# Interface mutations in a minibinder against a Nitzschia single-stranded DNA binding protein

The target is a single-stranded DNA binding protein from Nitzschia, or possibly one domain of it.

Target sequence: MVKINLFSGSIKILEDSYHSLVTKDYKIIIAPASIIYQKQCKQISIIVWKHLEYQKHLKDRFFVSNKYLLVEGYLSFKNQAIISNMPKKKKHLVLKITKAYEIYKPF

Starting binder sequence: SEEAYKRLFDLFMKLVEKLQNMDDDEDDEDDEDDFEGGSSNARAEAILAQALNILNNAEEEGAEEAIAKMEALL

The two are predicted to dock like this:
């Protein structure tokens, strides 16, 4: 079975990211973001499971407030808020980013 | 065509909102508090995957067909 939760699109980072866990092999970067499509927004949480050796292209400066990124990753739902300032919802939409590129504001 | 894609994304956002409020039963929800672990959202995620496939193929299939498929998921 192929993985079918793949998302490719533009996002805006809403607030500076923070690091949740750092090990010798990877670190977890977390930030609130919005999916952007033709001036429409859907708020999400991003999680970057950055492998420190294989994903060096995921620069820390990408994950700061007001950055726009073209991303590829996997969408899922989590039952608990990953970011404390997220609205209370039963499920939270989370994007696990695998690739990201800086872009200019799309609108 | 730009209005069609706007309609499609509107439908996607409505579907996601519905899925976020879906009572996805707890087939095996009562387990670890691990970062990756947690809850099963299998049904909601299956529908999300279908919606993402519609979005990812919309340019190839055409917005009208994508809209019809997305409406069927709602």
């Amino acid at each position: 079975m192929v993985k079918i939760n793949l998302f490719s699109g533009s996002i805006k980072i809403l607030e500076d990211s923070y690091h949740s866990l750092v090990t010798k092999d990877y670190k977890i970067i977390i930030a609130p973001a919005s999916i952007i499509y033709q001036k429409q927004c859907k708020q999400i949480s991003i999680i970057v499971w950055k492998h420190l050796e294989y994903q060096k292209h995921l620069k820390d400066r990408f994950f700061v407030s007001n950055k726009y990124l073209l991303v590829e990753g996997y969408l899922s739902f989590k039952n608990q808020a990953i970011i404390s300032n997220m609205p209370k919802k039963k499920k939270h939409l989370v994007l696990k980013i695998t690739k990201a590129y800086e872009i200019y504001k799309p609108f | 065509s730009e209005e069609a894609y706007k309609r499609l994304f509107d439908l996607f956002m409505k579907l996601v909102e519905k899925l976020q409020n879906m009572d996805d039963d707890e087939d095996d929800e009562d387990d670890e508090d691990d970062f990756e672990g947690g809850s099963s959202n299998a049904r909601a995620e299956a529908i999300l995957a279908q919606a993402l496939n519609i979005l990812n193929n919309a340019e190839e299939e055409g917005a009208e067909e994508a809209i019809a498929k997305m409406e069927a998921l709602l």

All structures and binding outcomes described here are computed, and none is measured experimentally.

## The two helices facing the target

The first round applies p.Val16Tyr + p.Ala49Val to the binder. Val16, on helix 1, rests against target Lys42 and Leu93, and Ala49, on helix 2, against target Ile4. Predicted affinity is far lower than for the starting design, which remains the current lead. No reliable bound arrangement emerges, though both side chains grow and may crowd the interface.

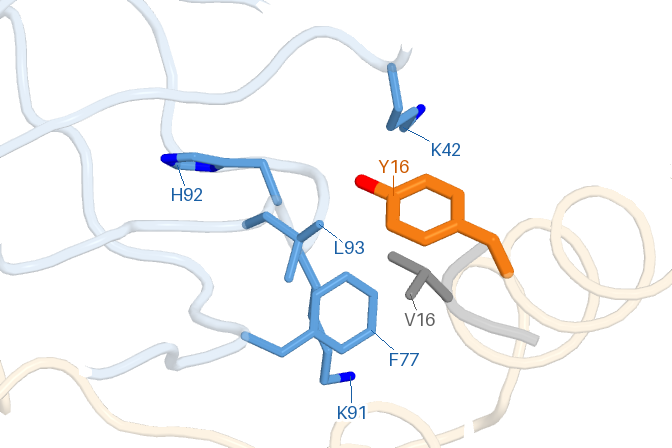
The p.Val16Tyr site, with the old side chain in gray, the new one in orange, and target residues including Lys42 and Leu93 in blue. Only one of the repeated predictions is pictured each time, with dashes for its possible hydrogen bonds; the text goes by what most predictions agree on, which may be fewer bonds.

In p.Ala44Tyr + p.Ala49Met, two helix 2 alanines change: Ala44 lies against target Phe77 and Lys91, and Ala49 against target Ile4. The binder is expected to bind much less tightly. Its placement is uncertain, but the small alanines plausibly allow a close approach that bulkier residues prevent.

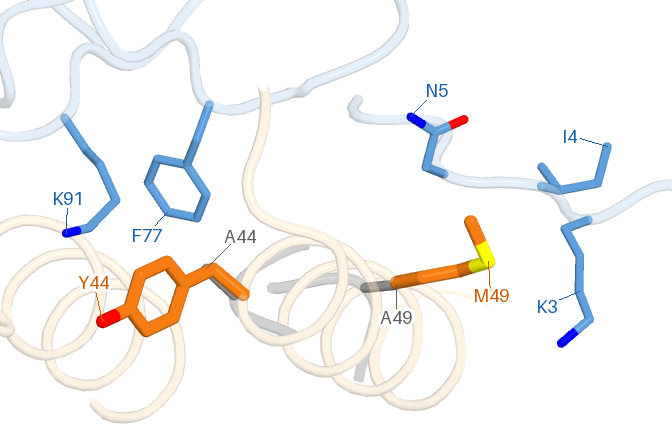
The p.Ala44Tyr + p.Ala49Met sites, with target Ile4, Phe77 and Lys91.

Next comes p.Gln20Leu + p.Leu48Ala. On helix 1, Gln20 hydrogen-bonds to target Lys42 and the backbone of target Lys91, while Leu48 on helix 2 covers target Leu75 and Phe77. The prediction is for greatly weakened binding. There is no dependable structure to inspect, but leucine cannot form side-chain hydrogen bonds and alanine offers less nonpolar surface, so either loss could matter.

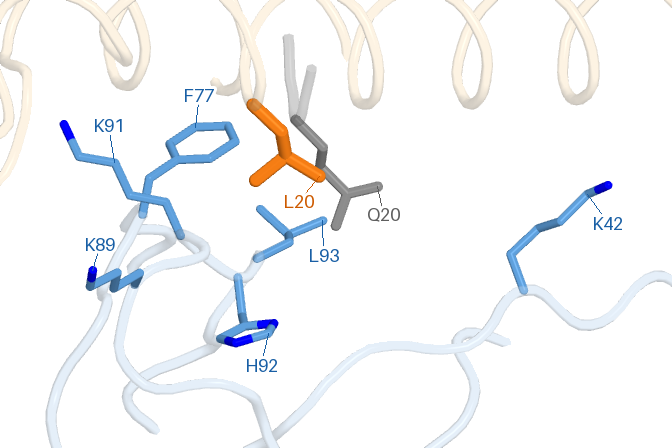
The p.Gln20Leu site, with target Lys42, Phe77 and Lys91.

The pair p.Phe9Asn + p.Asp10Ile alters helix 1, where Phe9 meets target Tyr37 and Asp10 hydrogen-bonds to target Gln40. It is expected to leave binding about as it is, and is not retained. Asn9 still meets Tyr37 and Ile10 only grazes Gln40, suggesting some tolerance in this region.

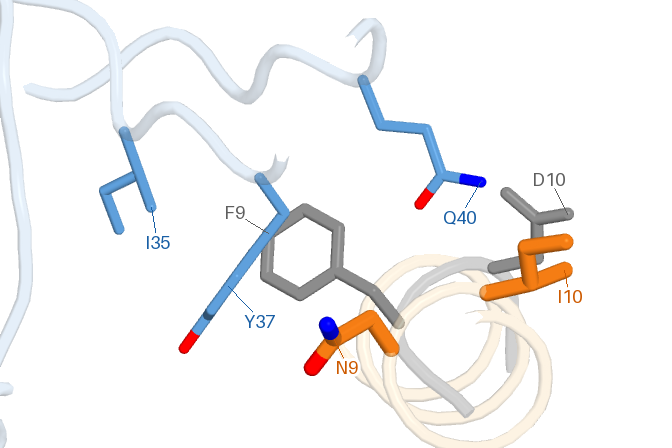
The p.Phe9Asn + p.Asp10Ile sites, with target Ile35, Tyr37 and Gln40.

## The acidic loop and its flanking helices

With p.Glu36Ile + p.Leu48Gln, the binder changes a loop residue lacking stable target contact and the leucine over target Leu75 and Phe77. The modelled complex is much less stable. Its geometry is unresolved, but a polar amide probably suits this hydrophobic patch poorly.

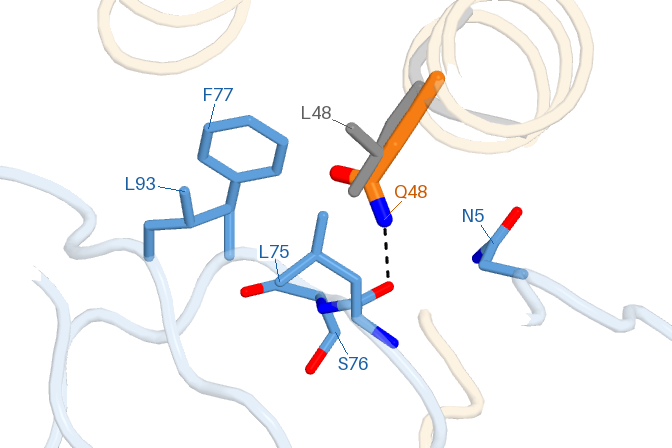
The p.Leu48Gln site, with target Leu75, Ser76 and Phe77.

The variant p.Gln20Pro + p.Glu29Asp replaces the glutamine linking target Lys42 and Lys91, along with a loop glutamate that has no lasting partner. Predicted affinity falls far below that of the current lead. The binder cannot be placed reliably; proline lacks glutamine's hydrogen-bond donors and may also distort helix 1.

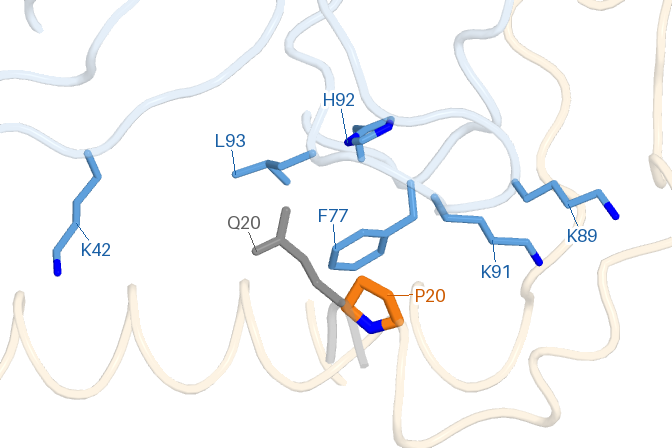
The p.Gln20Pro site, with target Lys42, Phe77 and Lys91.

Both mutations in p.Asp23Gln + p.Phe35Gln lie in the loop, where Asp23 forms a salt bridge with target Lys90 and Phe35 brushes target Lys78. The binder is expected to bind less tightly. Neither glutamine holds a contact, and the binder shifts: target Lys42 exchanges its bonds to binder Glu17 and Gln20 for a salt bridge to binder Asp10. The loop may therefore help position the helices.

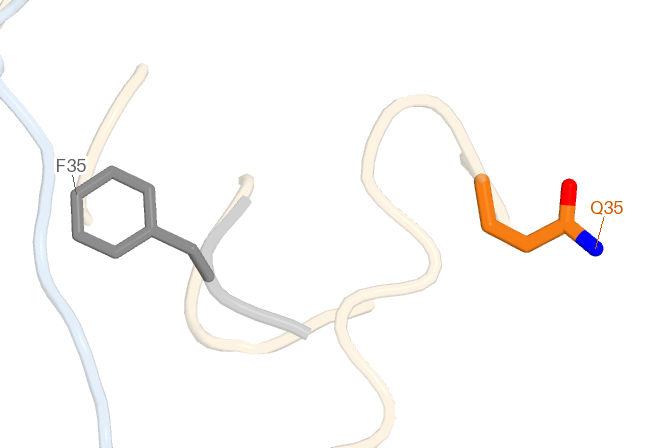
The p.Phe35Gln site, with the old binder superposed on the new pose and no target residue near enough to draw.

In p.Tyr5Asp + p.Glu17Gln, helix 1 changes at Tyr5, which skims target Tyr37, and Glu17, which forms salt bridges with target Lys42 and Lys89. Computed binding is weaker than for the current lead. Asp5 only skims target Tyr37 and Gln38, Gln17 has no steady partner, and binder Ala44 leaves target Lys91. Lost charge pairing is a likely contributor.

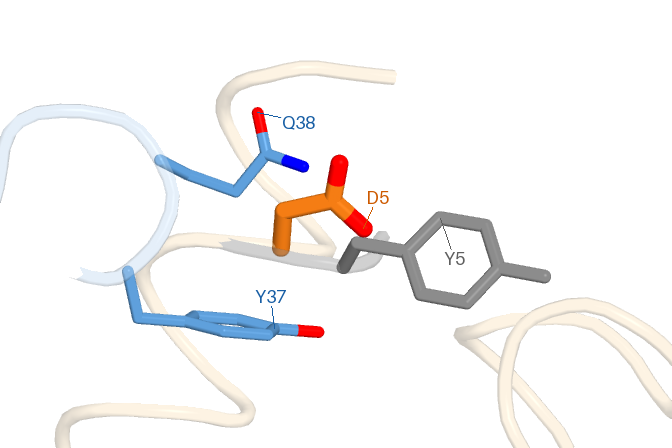
The p.Tyr5Asp site, with target Tyr37 and Gln38.

The following round, p.Glu36Ile + p.Leu52Phe, combines the unengaged loop position with helix 2 Leu52, which nestles among target Asn5, Leu6, Phe7 and Leu75. It is expected to weaken binding severely. No trustworthy arrangement results, perhaps because a rigid ring fits this site less well than leucine.

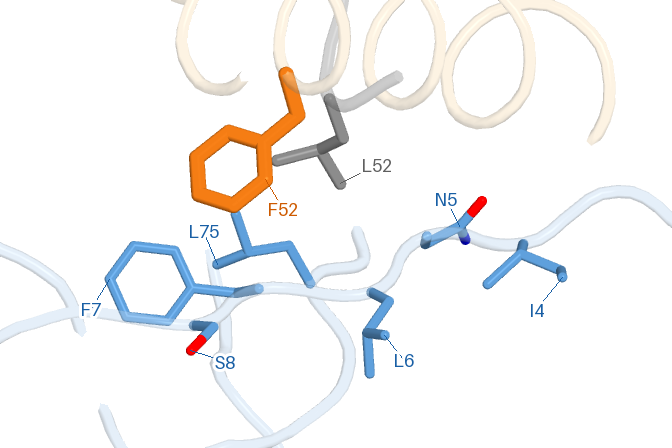
The p.Leu52Phe site, with target Asn5, Leu6, Phe7 and Leu75.

## The target strands bearing Gln40 and Phe7

The mutations p.Tyr5Arg + p.Asp10Ser affect Tyr5, lightly touching target Tyr37, and Asp10, hydrogen-bonded to target Gln40. The complex is predicted to be more stable, and this variant becomes the current lead. Arg5 remains marginal, while the backbones of binder Ser10 and Lys6 now bond to Gln40. A smaller residue at position 10 may let that target amide approach the helix, although neither mutation is tested alone.

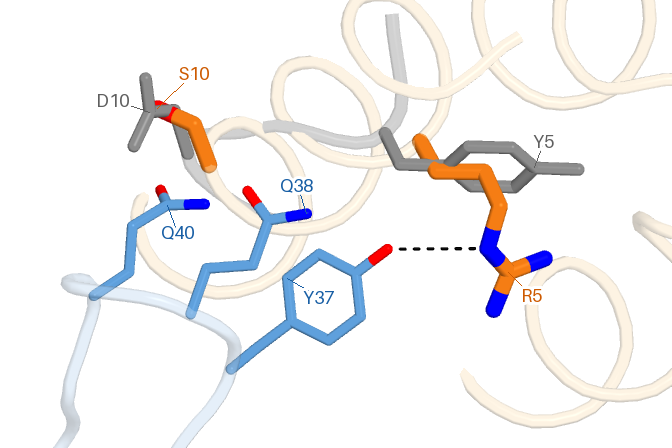
The p.Tyr5Arg + p.Asp10Ser sites, with target Tyr37, Gln38 and Gln40.

On this background, p.Asp23Asn + p.Leu52Glu changes the partner of target Lys90 and the leucine beside target Leu6 and Phe7. Predicted affinity is far lower. The new contacts cannot be established, but losing a salt bridge and burying a carboxylate could each be costly.

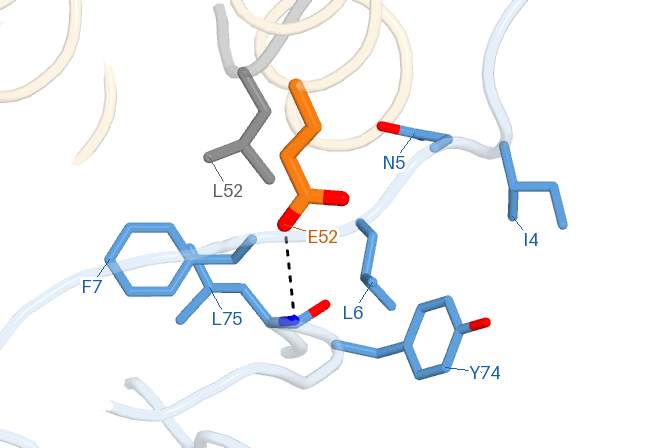
The p.Leu52Glu site, with target Leu6, Phe7 and Leu75.

In helix 1, p.Lys6Gln + p.Met13Ile replaces Lys6, whose backbone bonds to target Gln40, and Met13, which lies along target Lys42. The binder is expected to bind more tightly, and both mutations are carried forward. The same contacts persist, so they do not explain the gain.

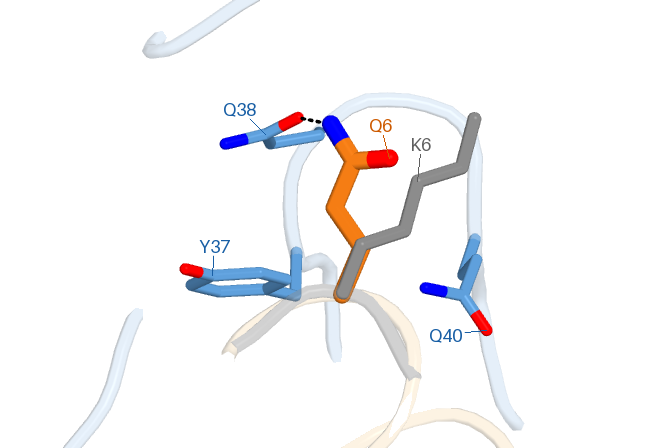
The p.Lys6Gln site, with target Tyr37, Gln38 and Gln40.

## Around target Leu93 and Phe77

The pair p.Phe9Tyr + p.Val16Tyr alters Phe9, now against target Ile35, Tyr37 and Gln40, and Val16, against target Leu93. The prediction is for sharply weakened binding. No credible complex is obtained. Both variants containing Tyr16 fare badly, hinting that it is too large, though neither isolates it.

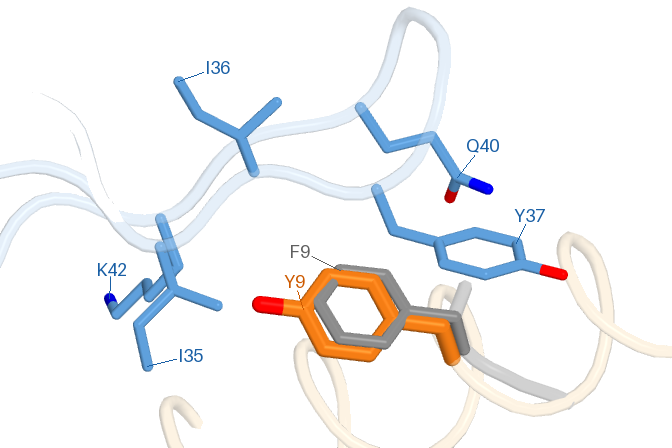
The p.Phe9Tyr site, with the variant superposed on the earlier pose beside target Ile35, Tyr37 and Gln40.

With p.Val16Leu + p.Asp25Gln, the valine facing target Leu93 changes alongside a loop aspartate without steady contact. The pair is expected to improve binding and joins the current lead. Leu16 reaches target Lys42 as well as Leu93, binder Gln20 also meets Leu93, and Gln25 brushes target Lys90. Leucine may fill space that valine leaves open, without tyrosine's bulk.

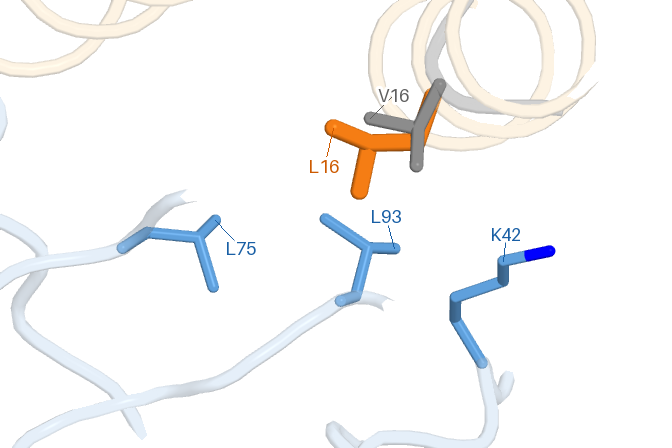
The p.Val16Leu site, with target Lys42, Leu75 and Leu93.

The variant p.Leu19Ala + p.Leu52Val shortens helix 1 Leu19, against target Phe77, and Leu52, among target Asn5, Leu6, Phe7 and Leu75. The modelled complex is less stable. Ala19 still meets Phe77, but Val52 no longer reaches Phe7 or Leu75. Binder Phe12 gains contact with target Phe7, apparently without making up for the lost packing.

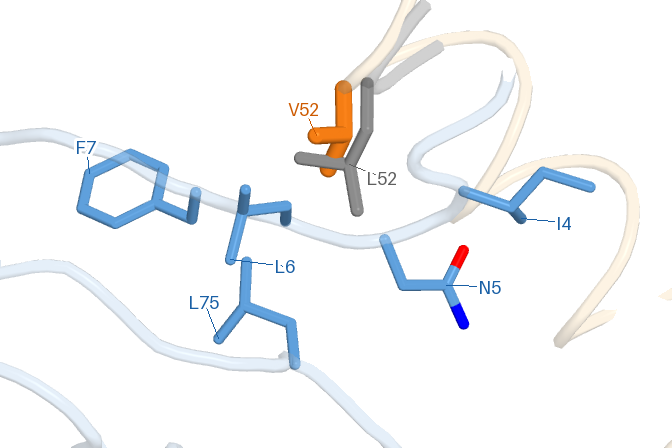
The p.Leu52Val site, with target Asn5, Leu6, Phe7 and Leu75.

In p.Asp23Val + p.Ala66Gly, the aspartate paired with target Lys90 changes together with a helix 3 alanine that has no stable target contact. Predicted affinity is lower than for the current lead. Val23 settles against target Phe77, while hydrogen bonds from binder Gln6 and Gln20 to target Gln40 and Lys42 disappear. Nonpolar contact seems a poor substitute for the salt bridge, although glycine may also destabilize helix 3.

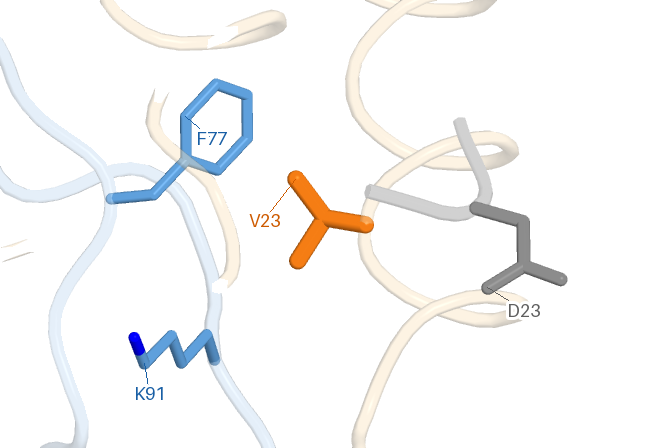
The p.Asp23Val site, with the old binder superposed on the new pose beside target Phe77 and Lys91.

## The interface as a whole

The best design carries p.Tyr5Arg + p.Lys6Gln + p.Asp10Ser + p.Met13Ile + p.Val16Leu + p.Asp25Gln. It is predicted to bind far better than the starting design, with a confidently modelled interface.

Final binder sequence: SEEARQRLFSLFIKLLEKLQNMDDQEDDEDDEDDFEGGSSNARAEAILAQALNILNNAEEEGAEEAIAKMEALL

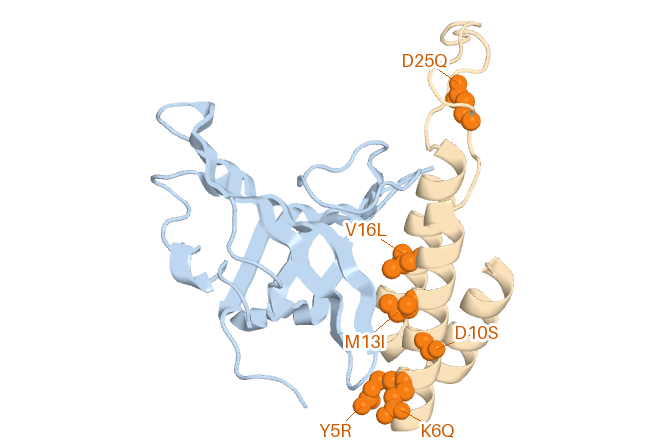
The final complex, with the target in pale blue, the binder in pale orange and the mutated side chains as orange spheres.

The predictions favor a closely fitted hydrophobic centre: binder leucines at 16, 19, 48 and 52 over target Leu93, Phe77, Leu75 and Phe7, with alanines retained at 44 and 49. Around it, they favor binder Gln20 for hydrogen bonds to target Lys42 and Lys91, and acidic Glu17 and Asp23 opposite target Lys42 and Lys90. Along helix 1, the preferred combination has Gln6 and Ser10 bonding to target Gln40, and Ile13 against target Lys42.

Because mutations come in pairs, these individual preferences remain inferences. The predictions argue against tyrosine at binder positions 16 and 44, replacing Gln20, neutralizing Glu17 or Asp23, shorter or polar residues at 48 and 52, and an aromatic ring at 52.